# Reshaping a minibinder against a hydroxyacylglutathione hydrolase C-terminal domain

The starting design was a 74-residue minibinder directed at a hydroxyacylglutathione hydrolase C-terminal domain-containing protein from Hyphomicrobiales.

Target sequence: GRLFERPAADMWHSFQKLMALPDDTKVYFGHEYTLANARFALTVDPDNAVLSERAARVEKARQANEFTIPTTIGLEKQTNPYMRVVDAGIRRHLGLETASDADVFAEIRTRKDNF

Starting design: MRSLEELARDPEDPDLNPIPLRLPGGFLMVVRDPEIRRELDRVIEEARERGLSDEELYRRIEPIFRRVLEEMRQ

Predicted starting complex, target first:
């Protein structure tokens, strides 16, 4: 996969700072990434009902050529696997039940890189 | 001109916390400043009302992101 100039550990620290923001904080992506991100998220967090509902809404919106930004930190915290590294379901799915948060984050990044 | 990813290297600003993603030009922008949020929301709403494509929307958003990130690095 392609690496940005920031290693996974630095990216993890950035996500920890984002997770501290108020839930109603608006988030804007720089391109239409929401559909691909939702599809990827389902590959590592398949039992997440909030994610499944979001993914279905995003699929419908994109079929209708509707924009998918902005979103919120609150919704991202419930559906973005980079913000859900402590989740037992994700950890079970990855086989990383006892790994550090940073190691779970890195595995998710590796899977995204190969997606 | 520096890429948005180069401008977004410093995630320590809690008011502006852009994080580069793996996608080309990819980052998310988290903006708590109400004026900048209103500007972004206005651009998105106008694009929706005019039926603009994704490409046209994001072309209009990029200068706002660039301005914000450049101001952060001053």
């Amino acid at each position: 996969g392609r690496l940005f100039e920031r290693p996974a550990a630095d990216m993890w620290h950035s996500f920890q700072k984002l997770m501290a923001l108020p839930d109603d904080t608006k988030v804007y992506f720089g391109h239409e990434y929401t559909l691909a991100n939702a599809r990827f998220a389902l590959t590592v967090d398949p039992d997440n009902a909030v994610l499944s509902e979001r993914a279905a809404r995003v699929e419908k919106a994109r079929q209708a050529n509707e924009f998918t930004i902005p979103t919120t930190i609150g919704l991202e915290k419930q559906t973005n696997p980079y913000m859900r590294v402590v989740d037992a379901g994700i950890r079970r799915h990855l086989g990383l039940e006892t790994a550090s948060d940073a190691d779970v984050f890195a595995e998710i990044r590796t899977r995204k890189d190969n997606f | 001109m520096r890429s948005l990813e180069e401008l977004a290297r410093d995630p320590e600003d809690p008011d502006l916390n852009p994080i580069p993603l793996r996608l080309p030009g990819g980052f998310l922008m988290v903006v708590r400043d109400p004026e900048i949020r209103r500007e972004l929301d206005r651009v998105i709403e106008e694009a929706r009302e005019r039926g603009l494509s994704d490409e046209e929307l994001y072309r209009r958003i990029e200068p706002i992101f660039r301005r914000v990130l450049e101001e952060m690095r001053q």

The binder's second strand paired with a target strand through backbone hydrogen bonds to Y28 and G30. Its two helices lay across target Y28, the G30 to E32 loop, F67 and I69.

All structures and outcomes here were computed rather than measured, with each change judged by how a structure prediction model rated the interface. Each design was built on and compared with the best so far, called the parent.

## The helices and their flanking contacts

The first design combined I44L and Y58T. Binder I44 had rested on target Y28 and I69, and binder Y58 on target G30, H31, E32 and I69. The predicted effect was that binding got much weaker. The model could not place the binder reliably, and the two effects could not be separated.

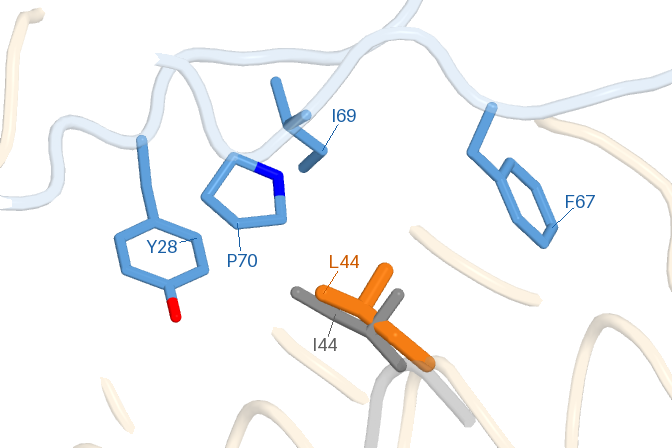
Binder I44L near target Y28, F67 and I69, with the old side chain gray, the new one orange and target residues blue. The close-ups each come from a single predicted structure, whose polar contacts are dashed; a bond that most other predictions lack is treated as absent in the text.

E6N changed a binder loop residue with no consistent partner, while Y58L replaced the tyrosine lying along the target's G30 to E32 loop. Against the parent, the computed binding outcome was a large loss. Again no dependable complex emerged, casting suspicion on the shared position, 58.

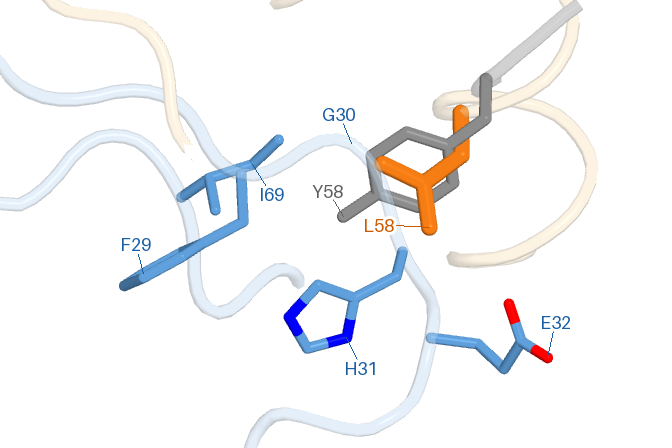
Binder Y58L beside target G30, H31, E32 and I69.

R48N shortened a first-helix side chain that had leaned on target F67. Relative to the parent, it made for a poorer predicted binder. N48 hydrogen-bonded to the F67 backbone, and among other rearrangements binder L57 left target I69. The new bond apparently did not repay the lost packing.

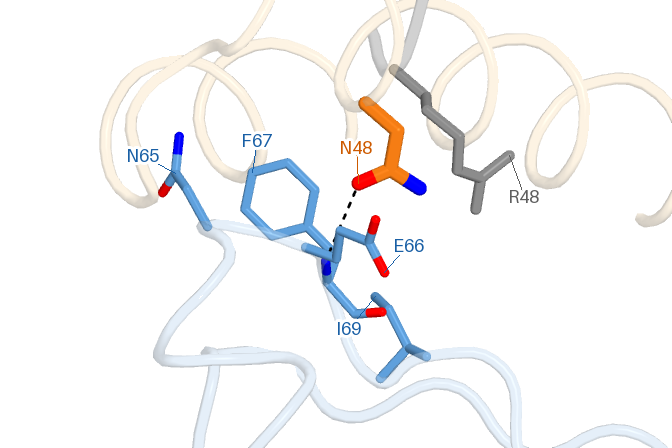
Binder R48N with target N65, F67 and I69.

I19E and R32L came together. Binder I19 had grazed target L18, and binder R32 had lain against target L21. With both introduced, modelled binding declined. The binder shifted, leaving E19 without a regular partner and L32 just brushing target T25. A charge may suit the nonpolar L18 poorly, though either substitution could have been responsible.

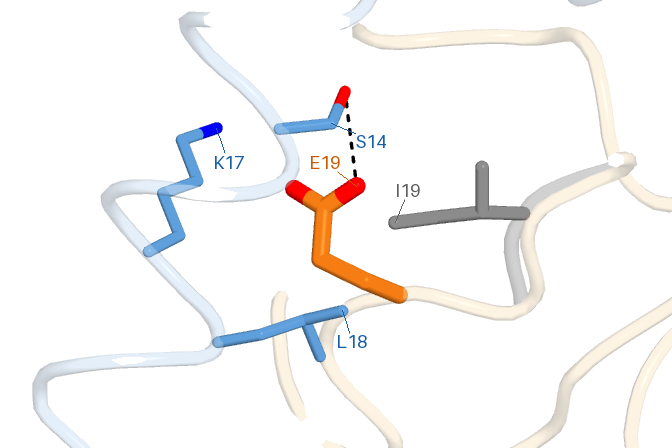
Binder I19E near target S14, K17 and L18, with the old binder overlaid on the new pose.

Y58L was then made alone, removing the ring that spanned target G30, H31, E32 and I69. Predicted affinity decreased sharply relative to the parent. The binder's placement was again uncertain, so this substitution sufficed without E6N. Leucine probably could not cover the loop as a broad, flat tyrosine did.

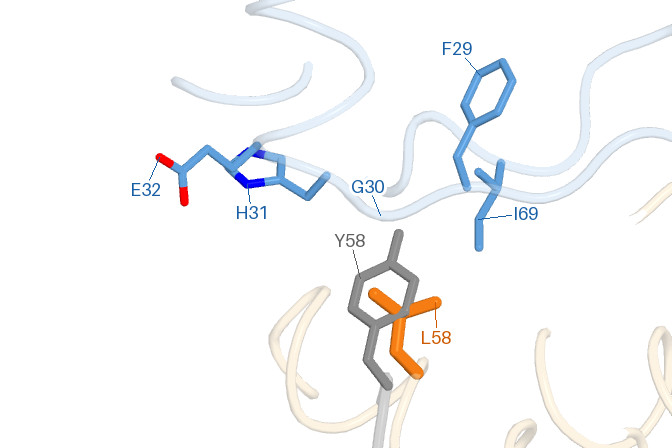
Binder Y58L facing target F29 through E32 and I69.

E12G and D54R replaced acidic binder residues that had formed salt bridges with target K17 and R62, respectively. The model suggested that they may render the binder less potent. G12 had no lasting contact. R54 reached target E32, F67 and the R62 backbone, but brought its positive charge close to that of R62. Lost ion pairs and added repulsion plausibly outweighed the new contacts.

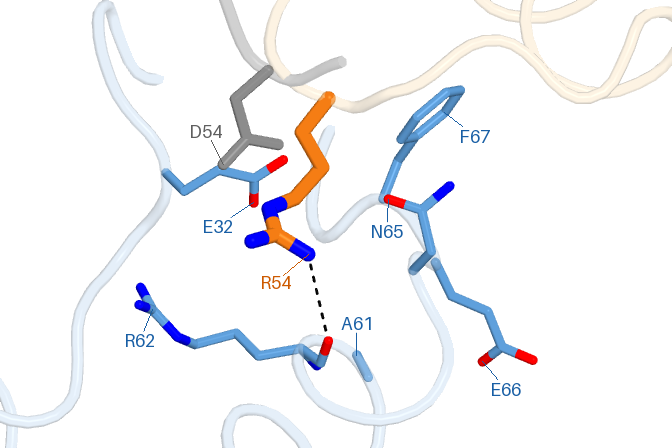
Binder D54R among target E32, R62 and F67.

A47I enlarged a first-helix alanine that sat against target F67. The expected effect was much weaker binding. I47 still touched F67, as binder D54 now did, so the contacts offered little explanation. A branched side chain may have been too bulky here.

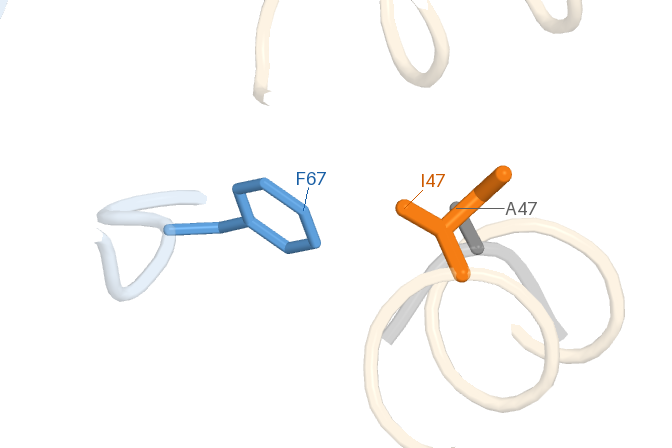
Binder A47I against target F67.

## The paired strand and its surroundings

G25D altered a binder loop glycine that had skimmed target Y33, and R37L a first-helix arginine lying on target K26. With the starting design still the parent, the predicted binding outcome was a gain, and both were carried forward. D25 formed a salt bridge with target K112, while L37 touched target Y28 as well as K26. The ion pair, the added packing or the removal of a positive charge beside K26 could each have helped.

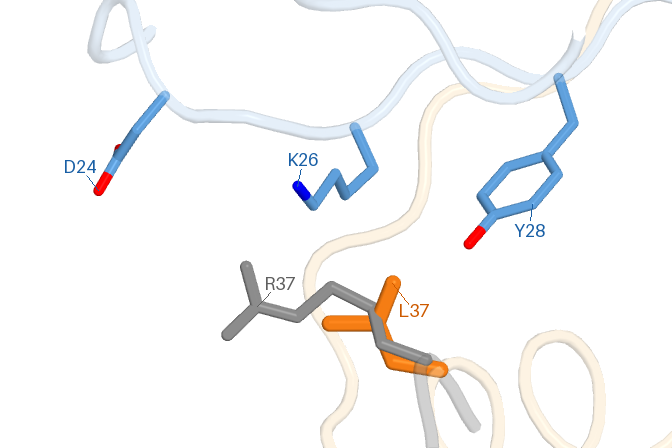
Binder R37L beside target D24, K26 and Y28.

F27V trimmed a second-strand residue whose backbone bonded to that of target G30. It made the design a better binder in the model and joined the parent. V27 kept the bond, binder D25 gained a backbone hydrogen bond to target Y33, and binder F65 reached target F29, although some other contacts lapsed. Valine favors strands and may have let its neighbors settle better.

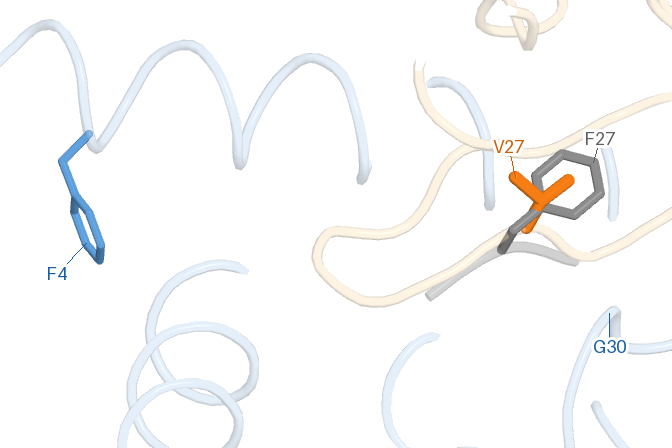
Binder F27V with target F4 and G30.

M29L changed a residue paired with the backbone of target Y28, and M72L a second-helix residue without a consistent target contact. When they entered the parent, computed binding improved, and both were retained. L29 preserved the pairing and L72 remained unengaged, so the contacts did not explain the gain.

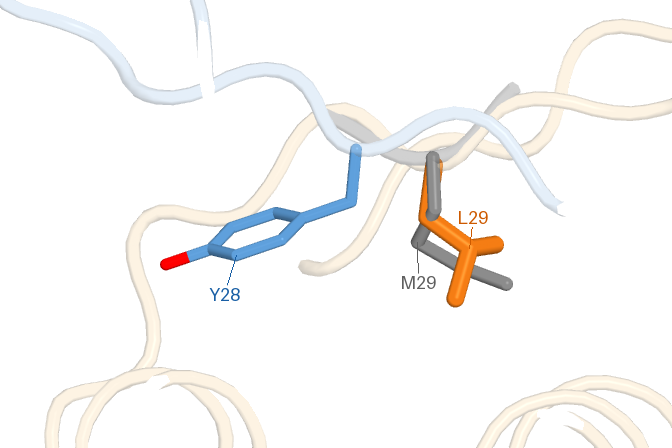
Binder M29L next to target Y28.

E5F was combined with V31S. Binder E5 had no regular partner, whereas V31 bonded to the backbone of target K26 and nestled against target Y28. Modelled affinity fell far below the parent's. F5 found no partner, and S31 kept the backbone bond but lost Y28. New polar contacts from binder R32 to target D24 and T25 evidently did not compensate.

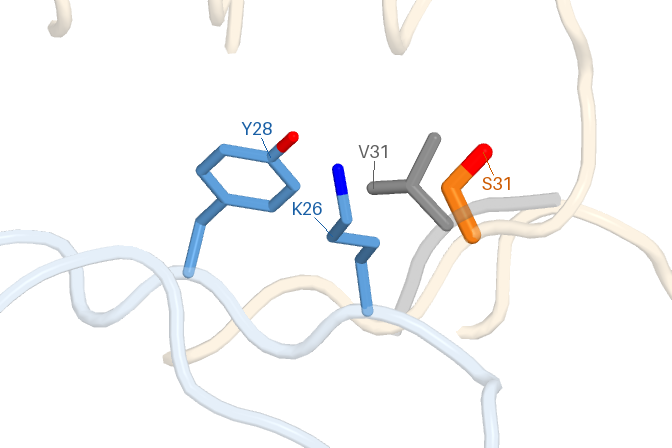
Binder V31S beside target K26 and Y28.

V31S alone changed the same valine, which had engaged target K26 and Y28. By the prediction, it may leave the binder far less potent. This time S31 held no stable contact at all. Both serine designs lost this residue's packing on Y28, suggesting that the position needed a nonpolar side chain.

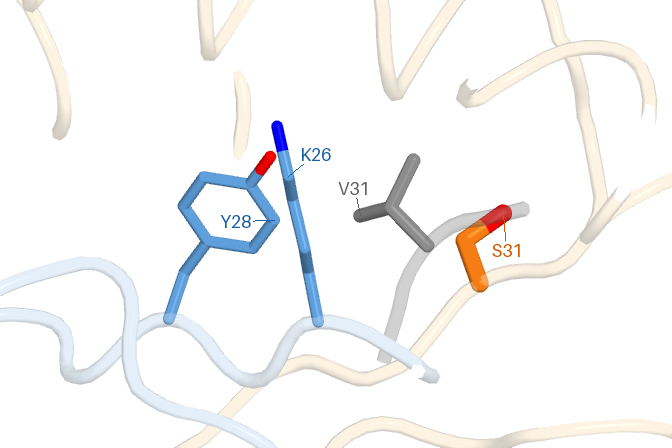
Binder V31S, made alone, with target K26 and Y28.

## The first strand and the face around target Y28

L23I altered a first-strand leucine touching target M11 and F15, and L29Y the residue paired with target Y28. Binding was predicted to become much weaker. I23 retained only F15, and although Y29 stayed paired, binder D41 lost its hydrogen bond to Y28. Lost contact with M11 or crowding by the new ring may have contributed.

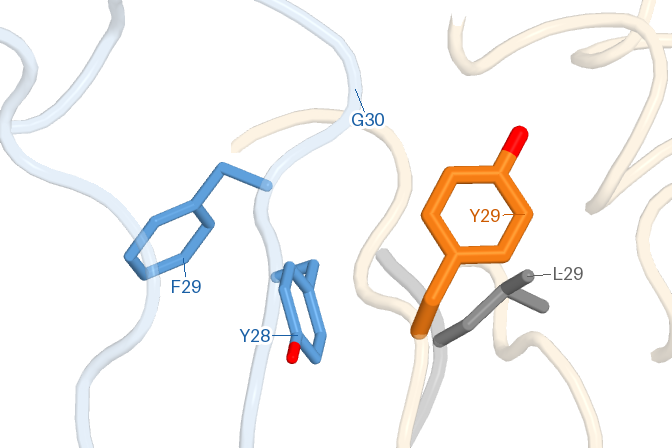
Binder L29Y along target Y28, F29 and G30.

I19H came with L52M. In this parent, binder I19 rested on target L18, while binder L52 lightly met target N65 and F67. The computed outcome for binding was a loss. H19 still met L18 and M52 grazed F67, but binder L23 left target M11. The more polar histidine may have unsettled the first strand, though it was not tested alone.

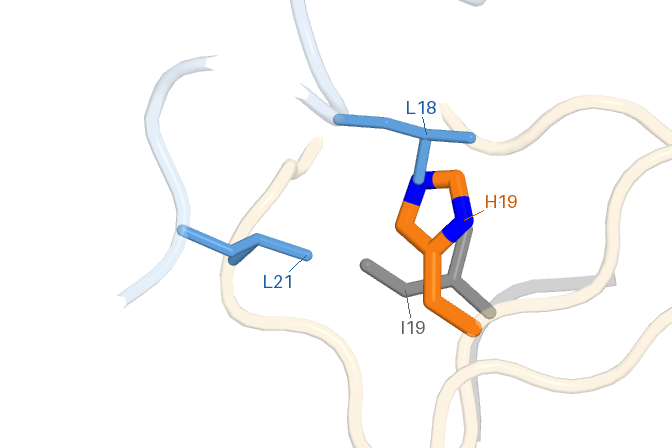
Binder I19H near target L18 and L21.

D10N neutralized a binder aspartate near the target's own D10, and F65A removed a second-helix ring covering target Y28, F29 and G30. Together they made a far poorer predicted binder than the parent. Neither new residue kept a target contact. Losing the aromatic packing probably outweighed any relief of charge repulsion.

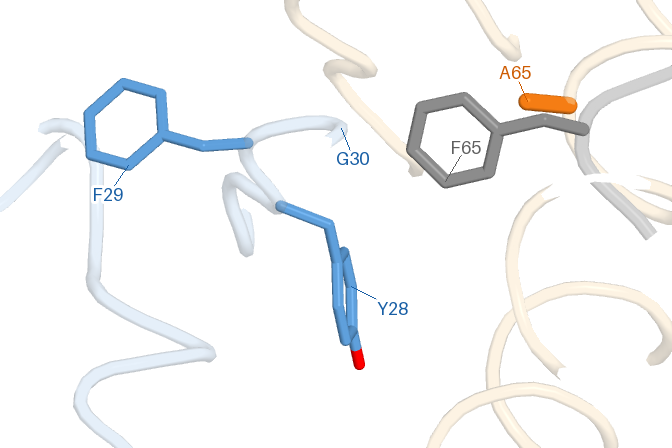
Binder F65A opposite target Y28, F29 and G30.

P11R replaced a loop proline that scarcely reached target S14, and L40R a first-helix leucine seated on target Y28. On their introduction, predicted binding declined steeply. No reliable arrangement remained to inspect. Forcing a charge against Y28 was a plausible cause, but losing the proline may also have mattered.

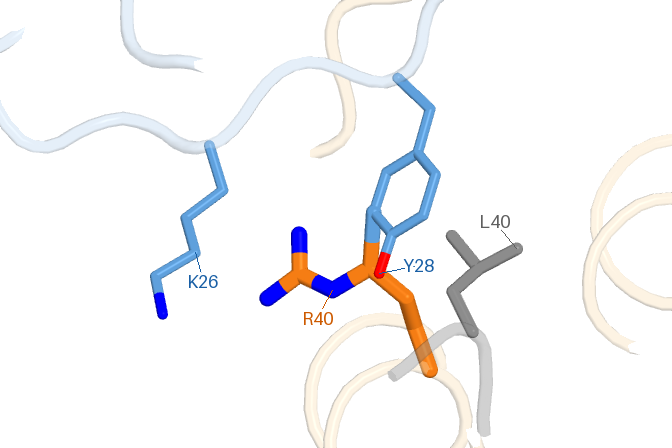
Binder L40R by target K26 and Y28.

L29Q changed the backbone partner of target Y28, and Y58R the tyrosine over target G30 to E32 and I69. Computed affinity decreased greatly relative to the parent. Q29 stayed paired. R58 hydrogen-bonded to target T68 and the F29 and H31 backbones, but no longer covered G30. Polar bonds seemingly could not replace the ring, although L29Q may have shared the cost.

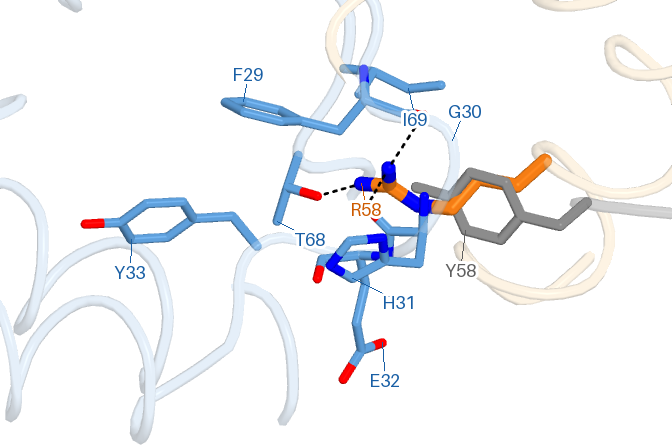
Binder Y58R amid target F29 through Y33, T68 and I69.

L21Y and A47H enlarged binder residues that had rested on target F15 and F67, respectively. The model indicated that they may make the binder much less potent. Y21 moved to target S14 and L18, while binder I19 and L23 lost target L18 and M11. H47 kept F67, but binder R48 lost it. Added bulk at either site may have displaced its neighbors.

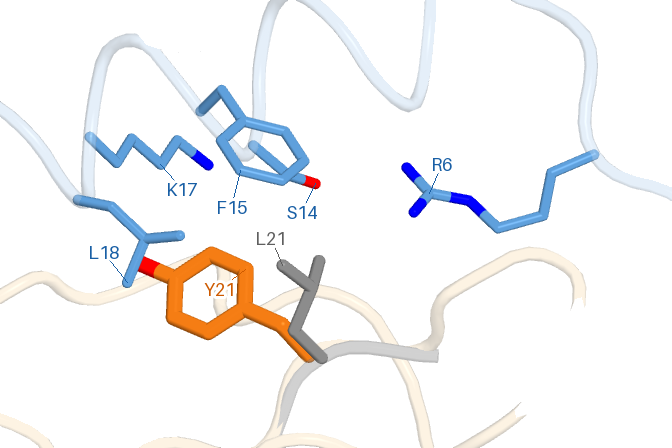
Binder L21Y among target S14, F15 and L18.

## The interface as a whole

The best design carried G25D, F27V, M29L, R37L and M72L. It was predicted to bind far better than the starting design, with a confidently modelled interface.

Final design: MRSLEELARDPEDPDLNPIPLRLPDGVLLVVRDPEILRELDRVIEEARERGLSDEELYRRIEPIFRRVLEELRQ

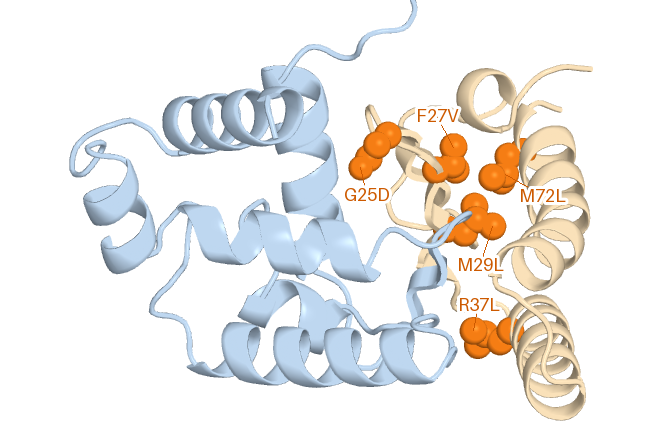
The final complex, with the target pale blue, the binder pale orange and side chains that differ from the start as orange spheres.

The predictions favored a binder that paired positions 27, 29 and 31 with the target's backbone and surrounded target Y28 with nonpolar side chains at 31, 37, 40, 44 and 65. Single substitutions gave the clearest preferences on the binder: tyrosine over leucine at 58, valine at 27 and 31, a small alanine at 47 and arginine over asparagine at 48.

Combined substitutions more tentatively supported aliphatic residues at binder positions 19, 21, 23 and 29, and aspartates at 25 and 54 facing target K112 and R62. The predictions argued against removing the rings at binder 58 and 65, adding bulk against target F67, placing arginine against target Y28 or R62, and trading nonpolar packing for extra hydrogen bonds.